# Changes to an antibody Fv directed at a bacterial GIY-YIG protein

The target is a bacterial GIY-YIG domain-containing protein, possibly a single domain of it. All structures and binding outcomes described here come from computation, not experiment.

Target: MLMAFYVYIMANRRNGTLYIGSTDDLARRVFEHQSQVRGFTAKYGCTMLVWFERHETRESALIRERRLKEWLRSWKLMLIEESNPDWRDLGSDFLG

Starting design: VH: EVQLVESGGGLVQPGGSLRLSCAASGFTFDDYIDVWVRQAPGKGLEWVAFIFGSRGSTYYADTMKGRFTISRDNSKNTLYLQMNSLRAEDTAVYYCTRTDLLDNPKTVWGQGTLVTVSS VL: DIQMTQSPSSLSASVGDRVTITCSASSSVEAVYWYQQKPGKSPKPWIYRTSNLESGVPSRFSGSGSGTDFTLTISSLQPEDFATYYCQHVQYKPLTFGQGTKVEIK

Modelled complex:
């Protein structure tokens, strides 16, 4: 139960710059993105968690991440808006 | 071999209803864009509705105005189009298409099923 | 919604001719897909993501373009190429097709 893996998308704004990653600790990784002064997400301000997906294995998450990185941007936008049409920062849900 | 086969077309009176089916076989991936596309006699291609991804979010062309419903039953590998309040202008060959959401996507078309809306 | 306009809507050409079909979008799109359709048959995928030929498509076909302007080119027209060609965008929600370009024998 305790080994969950996640694929996630960070954004700087609605229809903005996207960052795709995977992790075994989503809350920590999101916090790191929000706190970093270096790297892609710091450079472009990608501090909002706009989409994520739980995976049972690390391999499944890595495969999904690789495929999403190669998708057309329009498909990535549809994926985000499917579950998050208002582009809400889902990271605030972990503050509970 | 990958294949899509439409069925359920036929003659129906205006105001009637019809349910189209699209049986999919041979696909090994589970993340698709599935589309119903129609072509009226002598006219071009017009998308009607599509289902996006494994979660199956649905989208409709504005011309449907809530008359058509797309759905997918993954356990039966079948895509459906429920058509209600049919009009003469809905007369067309209806095709289903499936595109794998891979880094090198391939789109498969069925052979189509004819829907004729006439008194 | 993004509109796709093909030009010309029809053309007559001889075997061996170079044929160019254009597809213009009302606003920028990432890519277009091209389809070939012969009378009485379903459309066949022909070119995906602007410039990639589908399996079995002859090398005399090519696609190019970006932004709002895209082309399909046949370098030396063959008898089996007489068909209607459609472009399609896959940009965000509407999956709009162009009105088609019919290529006929002269």
């Amino acid at each position: 139960m305790l080994m969950a893996f996640y694929v996630y998308i960070m954004a700087n704004r609605r229809n903005g710059t996207l960052y795709i990653g995977s992790t075994d600790d989503l809350a920590r990784r999101v916090f790191e993105h929000q706190s970093q002064v270096r790297g892609f997400t710091a450079k472009y301000g990608c501090t909002m968690l706009v989409w994520f997906e739980r995976h049972e294995t690390r391999e499944s998450a890595l495969i999904r991440e690789r495929r999403l990185k190669e998708w057309l941007r329009s498909w990535k936008l549809m994926l985000i808006e499917e579950s998050n049409p208002d582009w809400r920062d889902l990271g605030s849900d972990f503050l509970g | 071999e990958v294949q899509l086969v439409e069925s359920g077309g036929g003659l129906v009176q205006p105001g009637g209803s019809l349910r189209l089916s699209c049986a999919a076989s041979g696909f090994t991936f589970d993340d698709y864009i599935d589309v119903w596309v129609r072509q009226a006699p002598g006219k071009g291609l017009e998308w009607v509705a599509f289902i996006f991804g494994s979660r199956g979010s649905t989208y409709y062309a504005d011309t449907m105005k809530g008359r058509f419903t797309i759905s997918r039953d993954n356990s039966k590998n079948t895509l459906y189009l429920q058509m209600n309040s049919l009009r003469a202008e809905d007369t067309a060959v209806y095709y289903c298409t499936r595109t794998d959401l891979l880094d090198n996507p391939k789109t498969v078309w069925g052979q189509g099923t004819l829907v004729t809306v006439s008194s | 919604d993004i509109q796709m306009t093909q030009s010309p809507s029809s053309l007559s050409a001889s075997v061996g001719d170079r044929v160019t079909i254009t597809c213009s979008a009302s606003s920028s799109v990432e890519a277009v897909y091209w389809y070939q359709q012969k009378p009485g048959k379903s459309p066949k995928p022909w070119i995906y993501r602007t410039s990639n030929l589908e399996s079995g498509v002859p090398s005399r076909f090519s696609g190019s373009g970006s932004g709002t302007d895209f082309t399909l080119t046949i370098s030396s027209l063959q008898p089996e190429d007489f068909a209607t060609y459609y472009c399609q965008h896959v940009q965000y929600k509407p999956l709009t097709f162009g009105q088609g370009t019919k290529v006929e024998i002269k």

Residues are numbered sequentially along each chain, without an antibody numbering scheme. Binder residues are marked heavy or light.

The starting Fv sits on a largely helical stretch from target R64 to E82. Heavy CDR-H2 and CDR-H3 cover the hydrophobic target residues W71, W75, M78 and L79, while CDR-H1 reaches target R64 and R67. The light chain gathers around target L72, R73 and S74 and extends to target E81.

Each design is compared with the parent sequence, the best so far. Its changes are carried forward only if predicted binding improves.

## Design 1

Heavy F29→V and D31→S replace a ring lying against target R67 and a salt bridge to target R64. In this variant, predicted binding is weaker than in the parent sequence. No reliable pose emerges, possibly because the shorter side chains release both arginines.

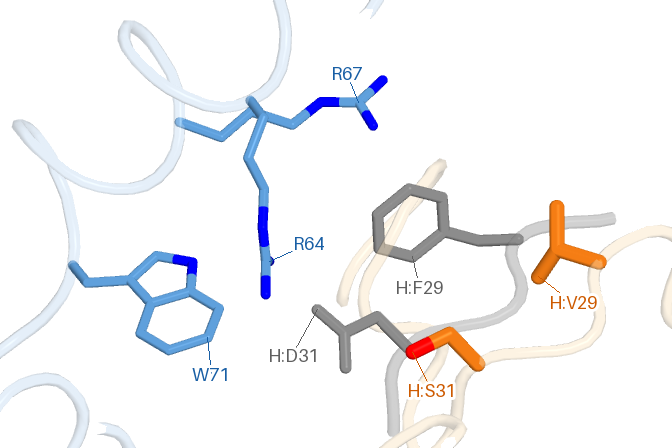
Heavy F29→V and D31→S, overlaid on the parent pose near target R64, R67 and W71, with old side chains gray, new ones orange and target residues blue. Only one of the repeated predictions is pictured each time, with dashes for its possible hydrogen bonds; the discussion ignores those that don't recur across predictions.

## Design 2

Heavy S57→G removes a serine hydrogen-bonded to target E82, and heavy L101→F enlarges a leucine resting on target W71 and W75. If both are applied, binding is expected to drop sharply. The pose is uncertain. Glycine has no hydroxyl to offer, and phenylalanine may crowd the tryptophans.

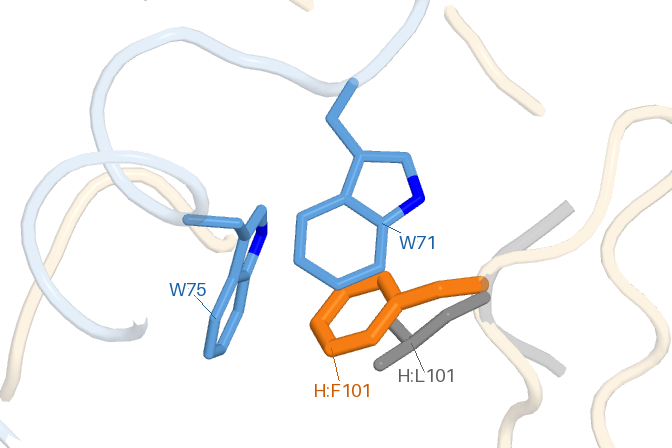
Heavy L101→F beside target W71 and W75.

## Design 3

Heavy F52→N alters the ring contacting target W71, W75, M78 and L79, while heavy L101→V shortens its neighbor on the tryptophans. Swapping these in leaves a much weaker predicted binder. It cannot be placed confidently, plausibly because both changes uncover the same hydrophobic patch.

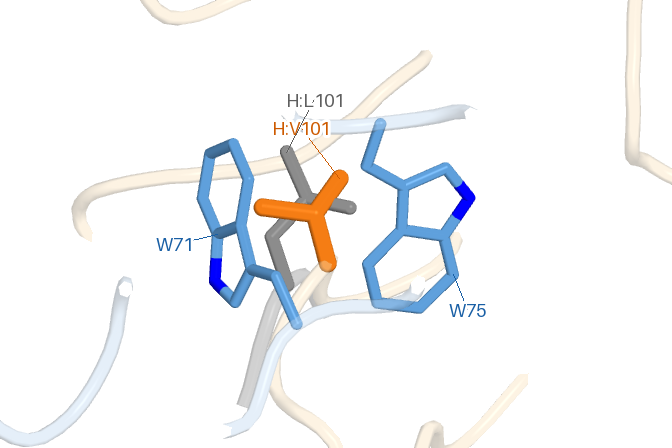
Heavy L101→V, overlaid on the parent pose with target W71 and W75.

## Design 4

Heavy D31→V replaces the partner of target R64, and heavy P105→L replaces a proline lying against target W75. Relative to the parent sequence, the modelled interaction is weaker. The placement is unresolved. Valine cannot form a salt bridge, and losing proline may loosen CDR-H3.

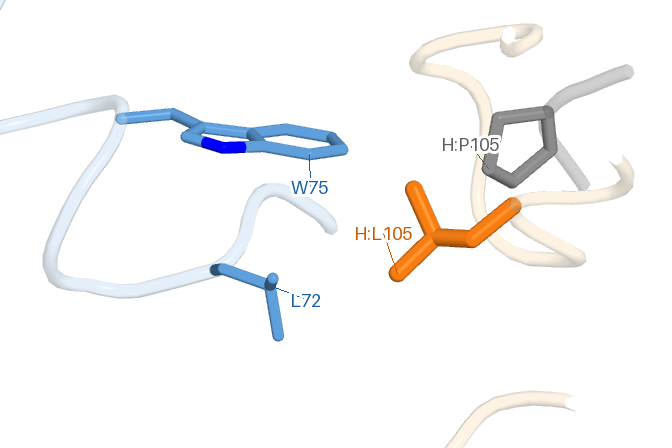
Heavy P105→L near target L72 and W75.

## Design 5

Heavy F52→L changes the ring on the hydrophobic patch. Light Y92→M replaces a tyrosine that contacts target M78 and hydrogen-bonds to target E81. The variant is predicted to hold the target less tightly and has no dependable pose. Both replacements are hydrophobic, so ring shape or the hydrogen bond may be what is missing.

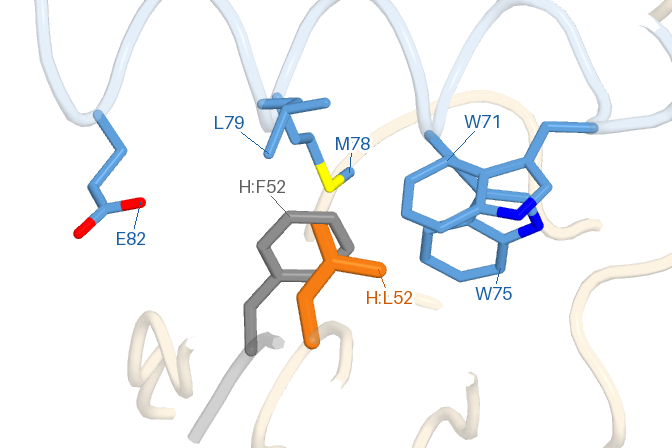
Heavy F52→L among target W71, W75, M78, L79 and E82.

## Design 6

Heavy R55→G strips a side chain lying against target E82, and light K93→Y changes a residue with no consistent target contact. With both applied, predicted binding falls steeply. The pose is unsettled. Removing two positive charges near a surface bearing target E81 and E82 could contribute.

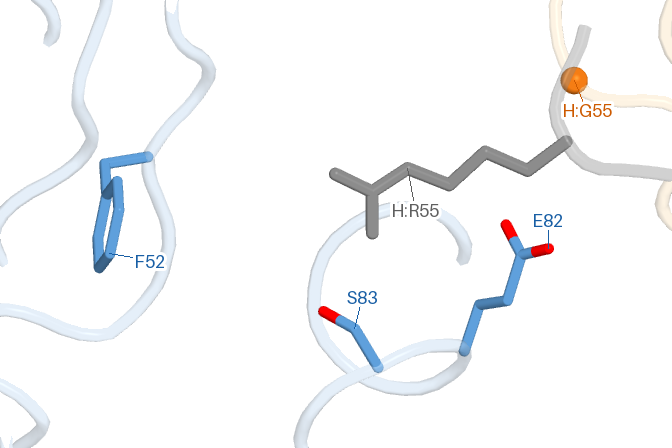
Heavy R55→G with target F52, E82 and S83.

## Design 7

Heavy D31→E lengthens the acid paired with target R64, and heavy Y59→D replaces a ring grazing target M78. These changes give a weaker predicted binder, with no clear placement. Glutamate may misalign the salt bridge, or the new aspartate may sit poorly beside methionine.

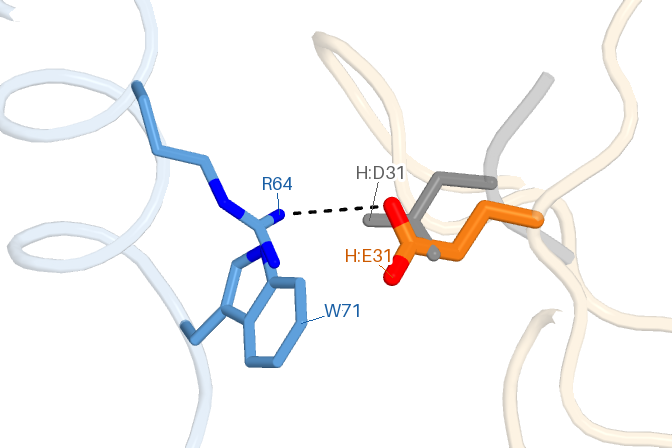
Heavy D31→E near target R64 and W71.

## Design 8

Heavy D31→Y again alters the partner of target R64, while light Y33→F removes the hydroxyl from a ring brushing target L72 and W75. The computed interaction is weaker than the parent's, and the pose is doubtful. Every D31 replacement has accompanied a loss, suggesting that aspartate fits best, though none is tested alone.

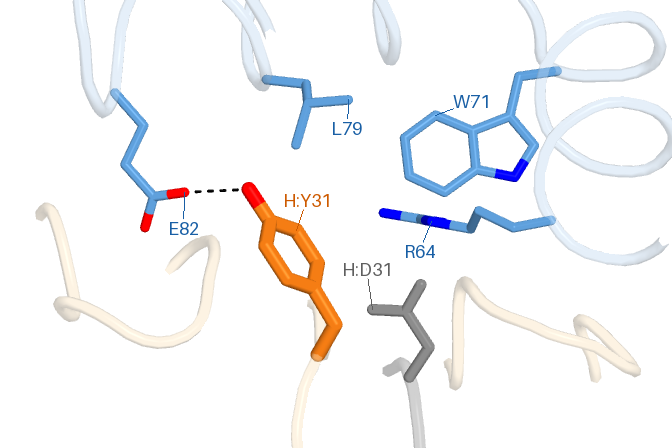
Heavy D31→Y with target R64, W71, L79 and E82.

## Design 9

Heavy G56→N and S57→G alter adjacent residues, the first skimming target E82 and the second hydrogen-bonded to it. Predicted binding is far weaker in this variant, which finds no reliable pose. Design 2 shares S57→G and the large loss, pointing toward the serine, although moving the glycine could also distort CDR-H2.

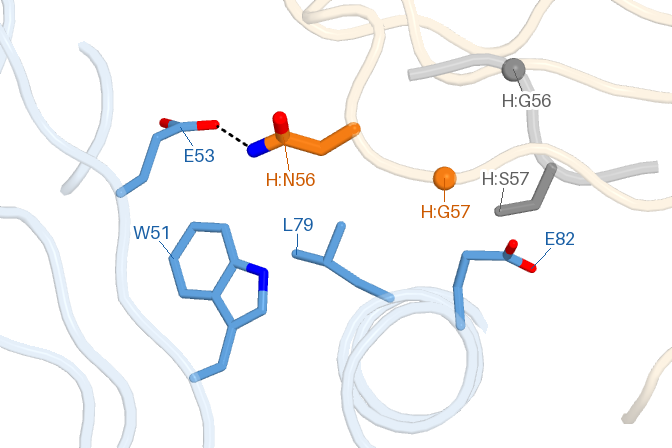
Heavy G56→N and S57→G near target W51, E53, L79 and E82.

## Design 10

Heavy F52→L, on the hydrophobic patch, is combined with light Y92→R, at the contact with target M78 and E81. If both are applied, binding is expected to decline. The placement is uncertain. Arginine could in principle pair with the glutamate, but the result resembles design 5, making the shared leucine a likely contributor.

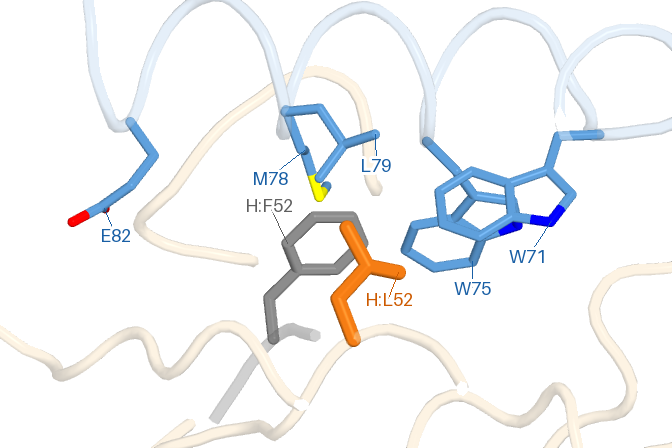
Heavy F52→L beside target W71, W75, M78, L79 and E82.

## Design 11

Heavy F52→I puts a branched side chain on the hydrophobic patch. Light R49→S replaces an arginine that contacts target L72 and hydrogen-bonds to the backbone of target E70. The result is a much poorer predicted binder without a trustworthy pose. Isoleucine lacks a flat face, and serine is probably too short to reach that backbone.

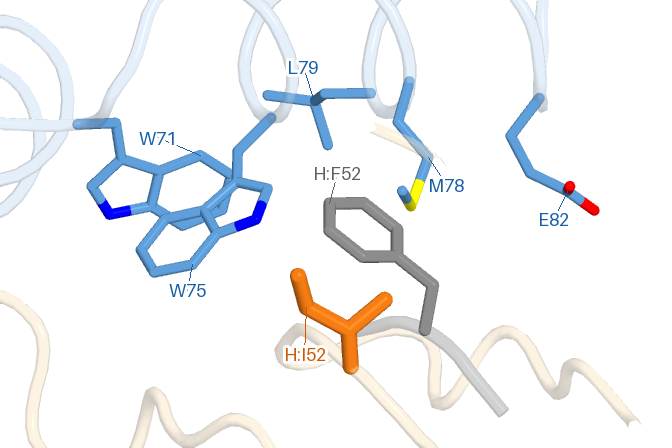
Heavy F52→I among target W71, W75, M78, L79 and E82.

## Design 12

Heavy F50→V shrinks a residue lying against target M78, and heavy P105→W enlarges one against target W75. Together they weaken the modelled interaction. The pose is unresolved, but a gap at one site or crowding at the other is plausible.

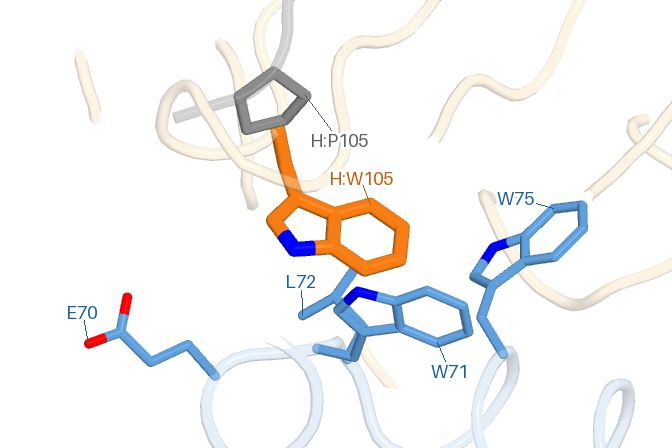
Heavy P105→W near target E70, W71, L72 and W75.

## Design 13

Heavy R55→N shortens the side chain against target E82. Light V90→R replaces a valine that touches target L72 and hydrogen-bonds through its backbone to target S74. Predicted binding is much weaker here, with no settled placement. Asparagine loses reach and charge, while arginine brings a charge onto a nonpolar surface near target R73.

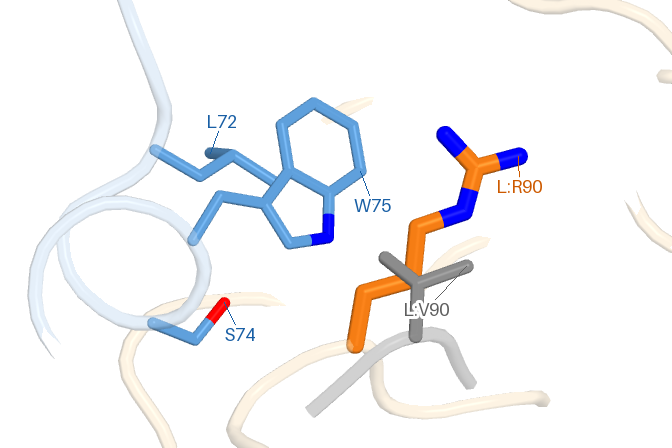
Light V90→R with target L72, S74 and W75.

## Design 14

Heavy F29→H changes the ring against target R67, and heavy F52→Y adds a hydroxyl at the hydrophobic patch. With these applied, expected binding drops substantially. No dependable pose is found. The patch may have no room for a polar tip, though histidine could also be a poorer partner for the arginine.

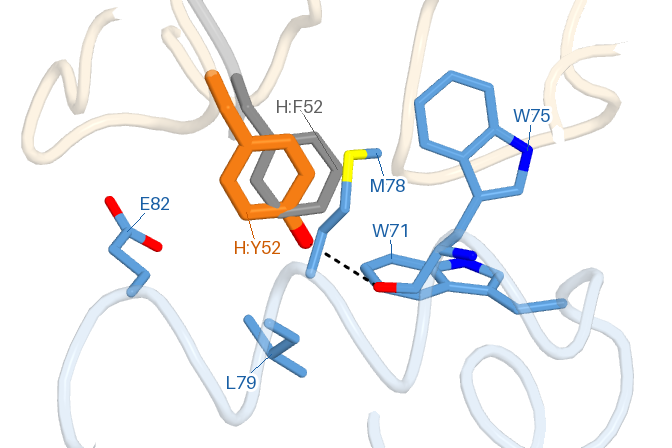
Heavy F52→Y among target W71, W75, M78, L79 and E82.

## Design 15

Light Q91→G removes a side chain grazing target S74, and light Y92→H changes the ring at target M78 and E81. Swapping these in gives a stronger predicted binder, which becomes the parent sequence.

Light H92 keeps the hydrogen bond to target E81 but no longer packs against M78. Light G91 brushes target S74, W75 and M78, and light V90 loses its backbone hydrogen bond. These contacts do not explain the gain, though glycine may let CDR-L3 settle more comfortably.

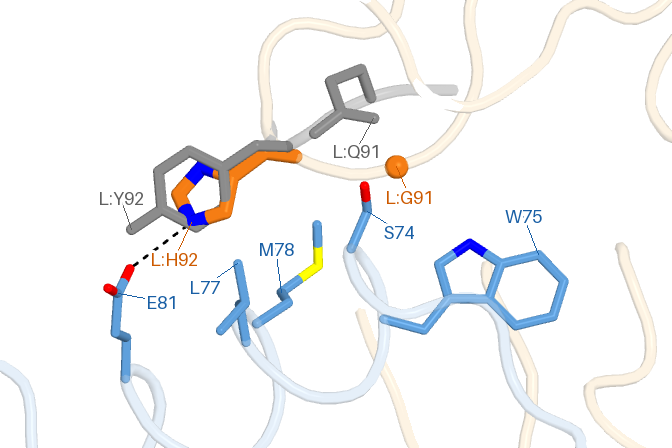
Light Q91→G and Y92→H with target S74, W75, L77, M78 and E81.

## Design 16

Heavy D100→E alters a residue with no consistent target contact, and heavy D103→Y replaces one that now only skims target E70. Relative to the parent sequence, the modelled interaction is stronger, and both changes are retained.

Heavy Y103 packs against target E70, heavy E100 grazes target W75, and heavy F29 regains its contact with target R67. Exchanging an acid beside a glutamate for a neutral ring probably eases repulsion and adds surface, although neither change is tested alone.

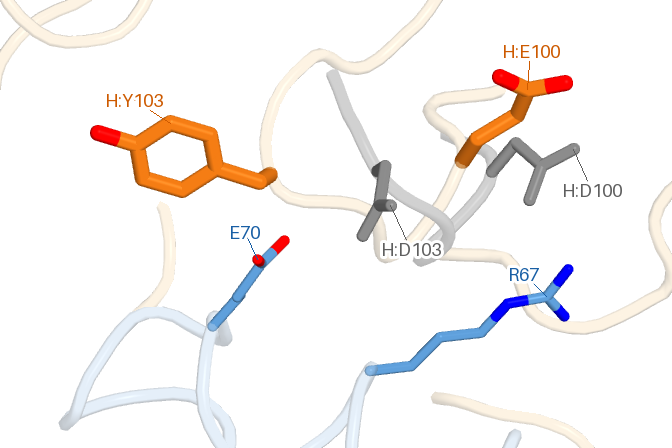
Heavy D100→E and D103→Y near target R67 and E70.

## Design 17

Heavy R55→L replaces the arginine against target E82, and heavy L102→D replaces a leucine brushing target R67 and W75. In this variant, predicted binding is weaker, so the parent sequence stands.

Heavy L55 still packs against target E82, heavy D102 grazes target W71 and W75, and heavy P105 recovers its contact with W75. The loss may reflect the missing positive charge, as in designs 6 and 13, or an acid placed beside tryptophans.

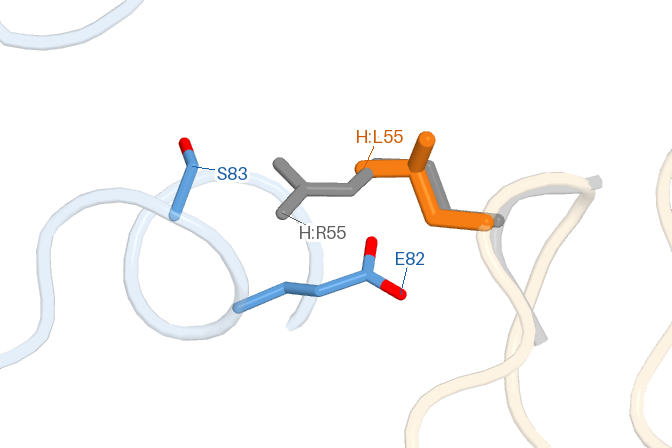
Heavy R55→L with target E82 and S83.

## Design 18

Light V90→Y enlarges a residue that now only grazes target L72, and light P94→T changes one without a consistent target contact. If both are applied, binding is predicted to rise, and both are kept.

Light Y90 packs against target L72 and W75 and restores the backbone hydrogen bond to target S74, while light T94 makes no lasting contact. Heavy Y59 settles against target M78, light Y33 meets target L72, and light R49 bonds to the backbone of target E70. Light E30 loses its packing on target R73 and its hydrogen bonds to target S74. The tyrosine probably fills nonpolar space better than valine or arginine, though threonine may help by reshaping the loop.

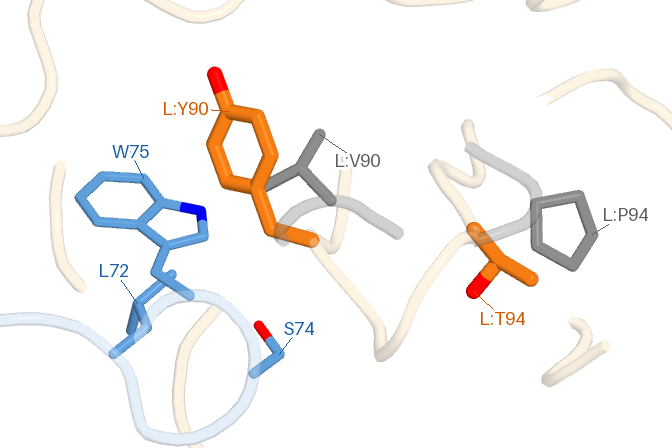
Light V90→Y and P94→T near target L72, S74 and W75.

## Final design and target preferences

Design 18 is the best overall, with a confidently modelled interface and far stronger predicted binding than the start. It carries heavy D100→E and D103→Y, and light V90→Y, Q91→G, Y92→H and P94→T.

Final design: VH: EVQLVESGGGLVQPGGSLRLSCAASGFTFDDYIDVWVRQAPGKGLEWVAFIFGSRGSTYYADTMKGRFTISRDNSKNTLYLQMNSLRAEDTAVYYCTRTELLYNPKTVWGQGTLVTVSS VL: DIQMTQSPSSLSASVGDRVTITCSASSSVEAVYWYQQKPGKSPKPWIYRTSNLESGVPSRFSGSGSGTDFTLTISSLQPEDFATYYCQHYGHKTLTFGQGTKVEIK

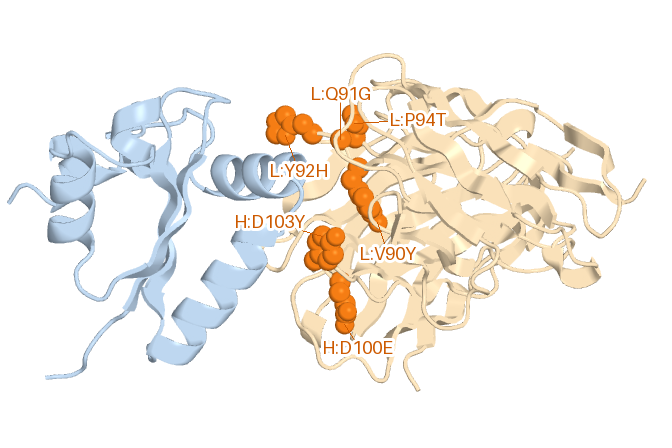
The final complex, with the target pale blue, the binder pale orange and changed side chains as orange spheres.

Because changes come in pairs, preferences at single positions are inferences. The predictions favor a hydrophobic center, with phenylalanine at heavy 52 over target W71, W75, M78 and L79, and leucine at heavy 101 on the tryptophans. Heavy F50 and Y59 cover target M78, and light Y90 covers target L72 and W75.

Around this center, they favor heavy D31 opposite target R64, heavy F29 against target R67, and heavy S57 with R55 at target E82. Target E70 suits a neutral ring at heavy 103 and a long hydrogen-bond donor, light R49, for its backbone. Following light G91, H92 now lies against target L77 and M78, while light K93 forms a salt bridge with target E81.

The predictions discourage replacing heavy F52 even with similar residues, resizing heavy L101, exchanging heavy P105 for bulkier residues, and removing the polar partners of target R64 and E82. They also argue against charges beside the hydrophobic surface, such as aspartate at heavy 102 or arginine at light 90.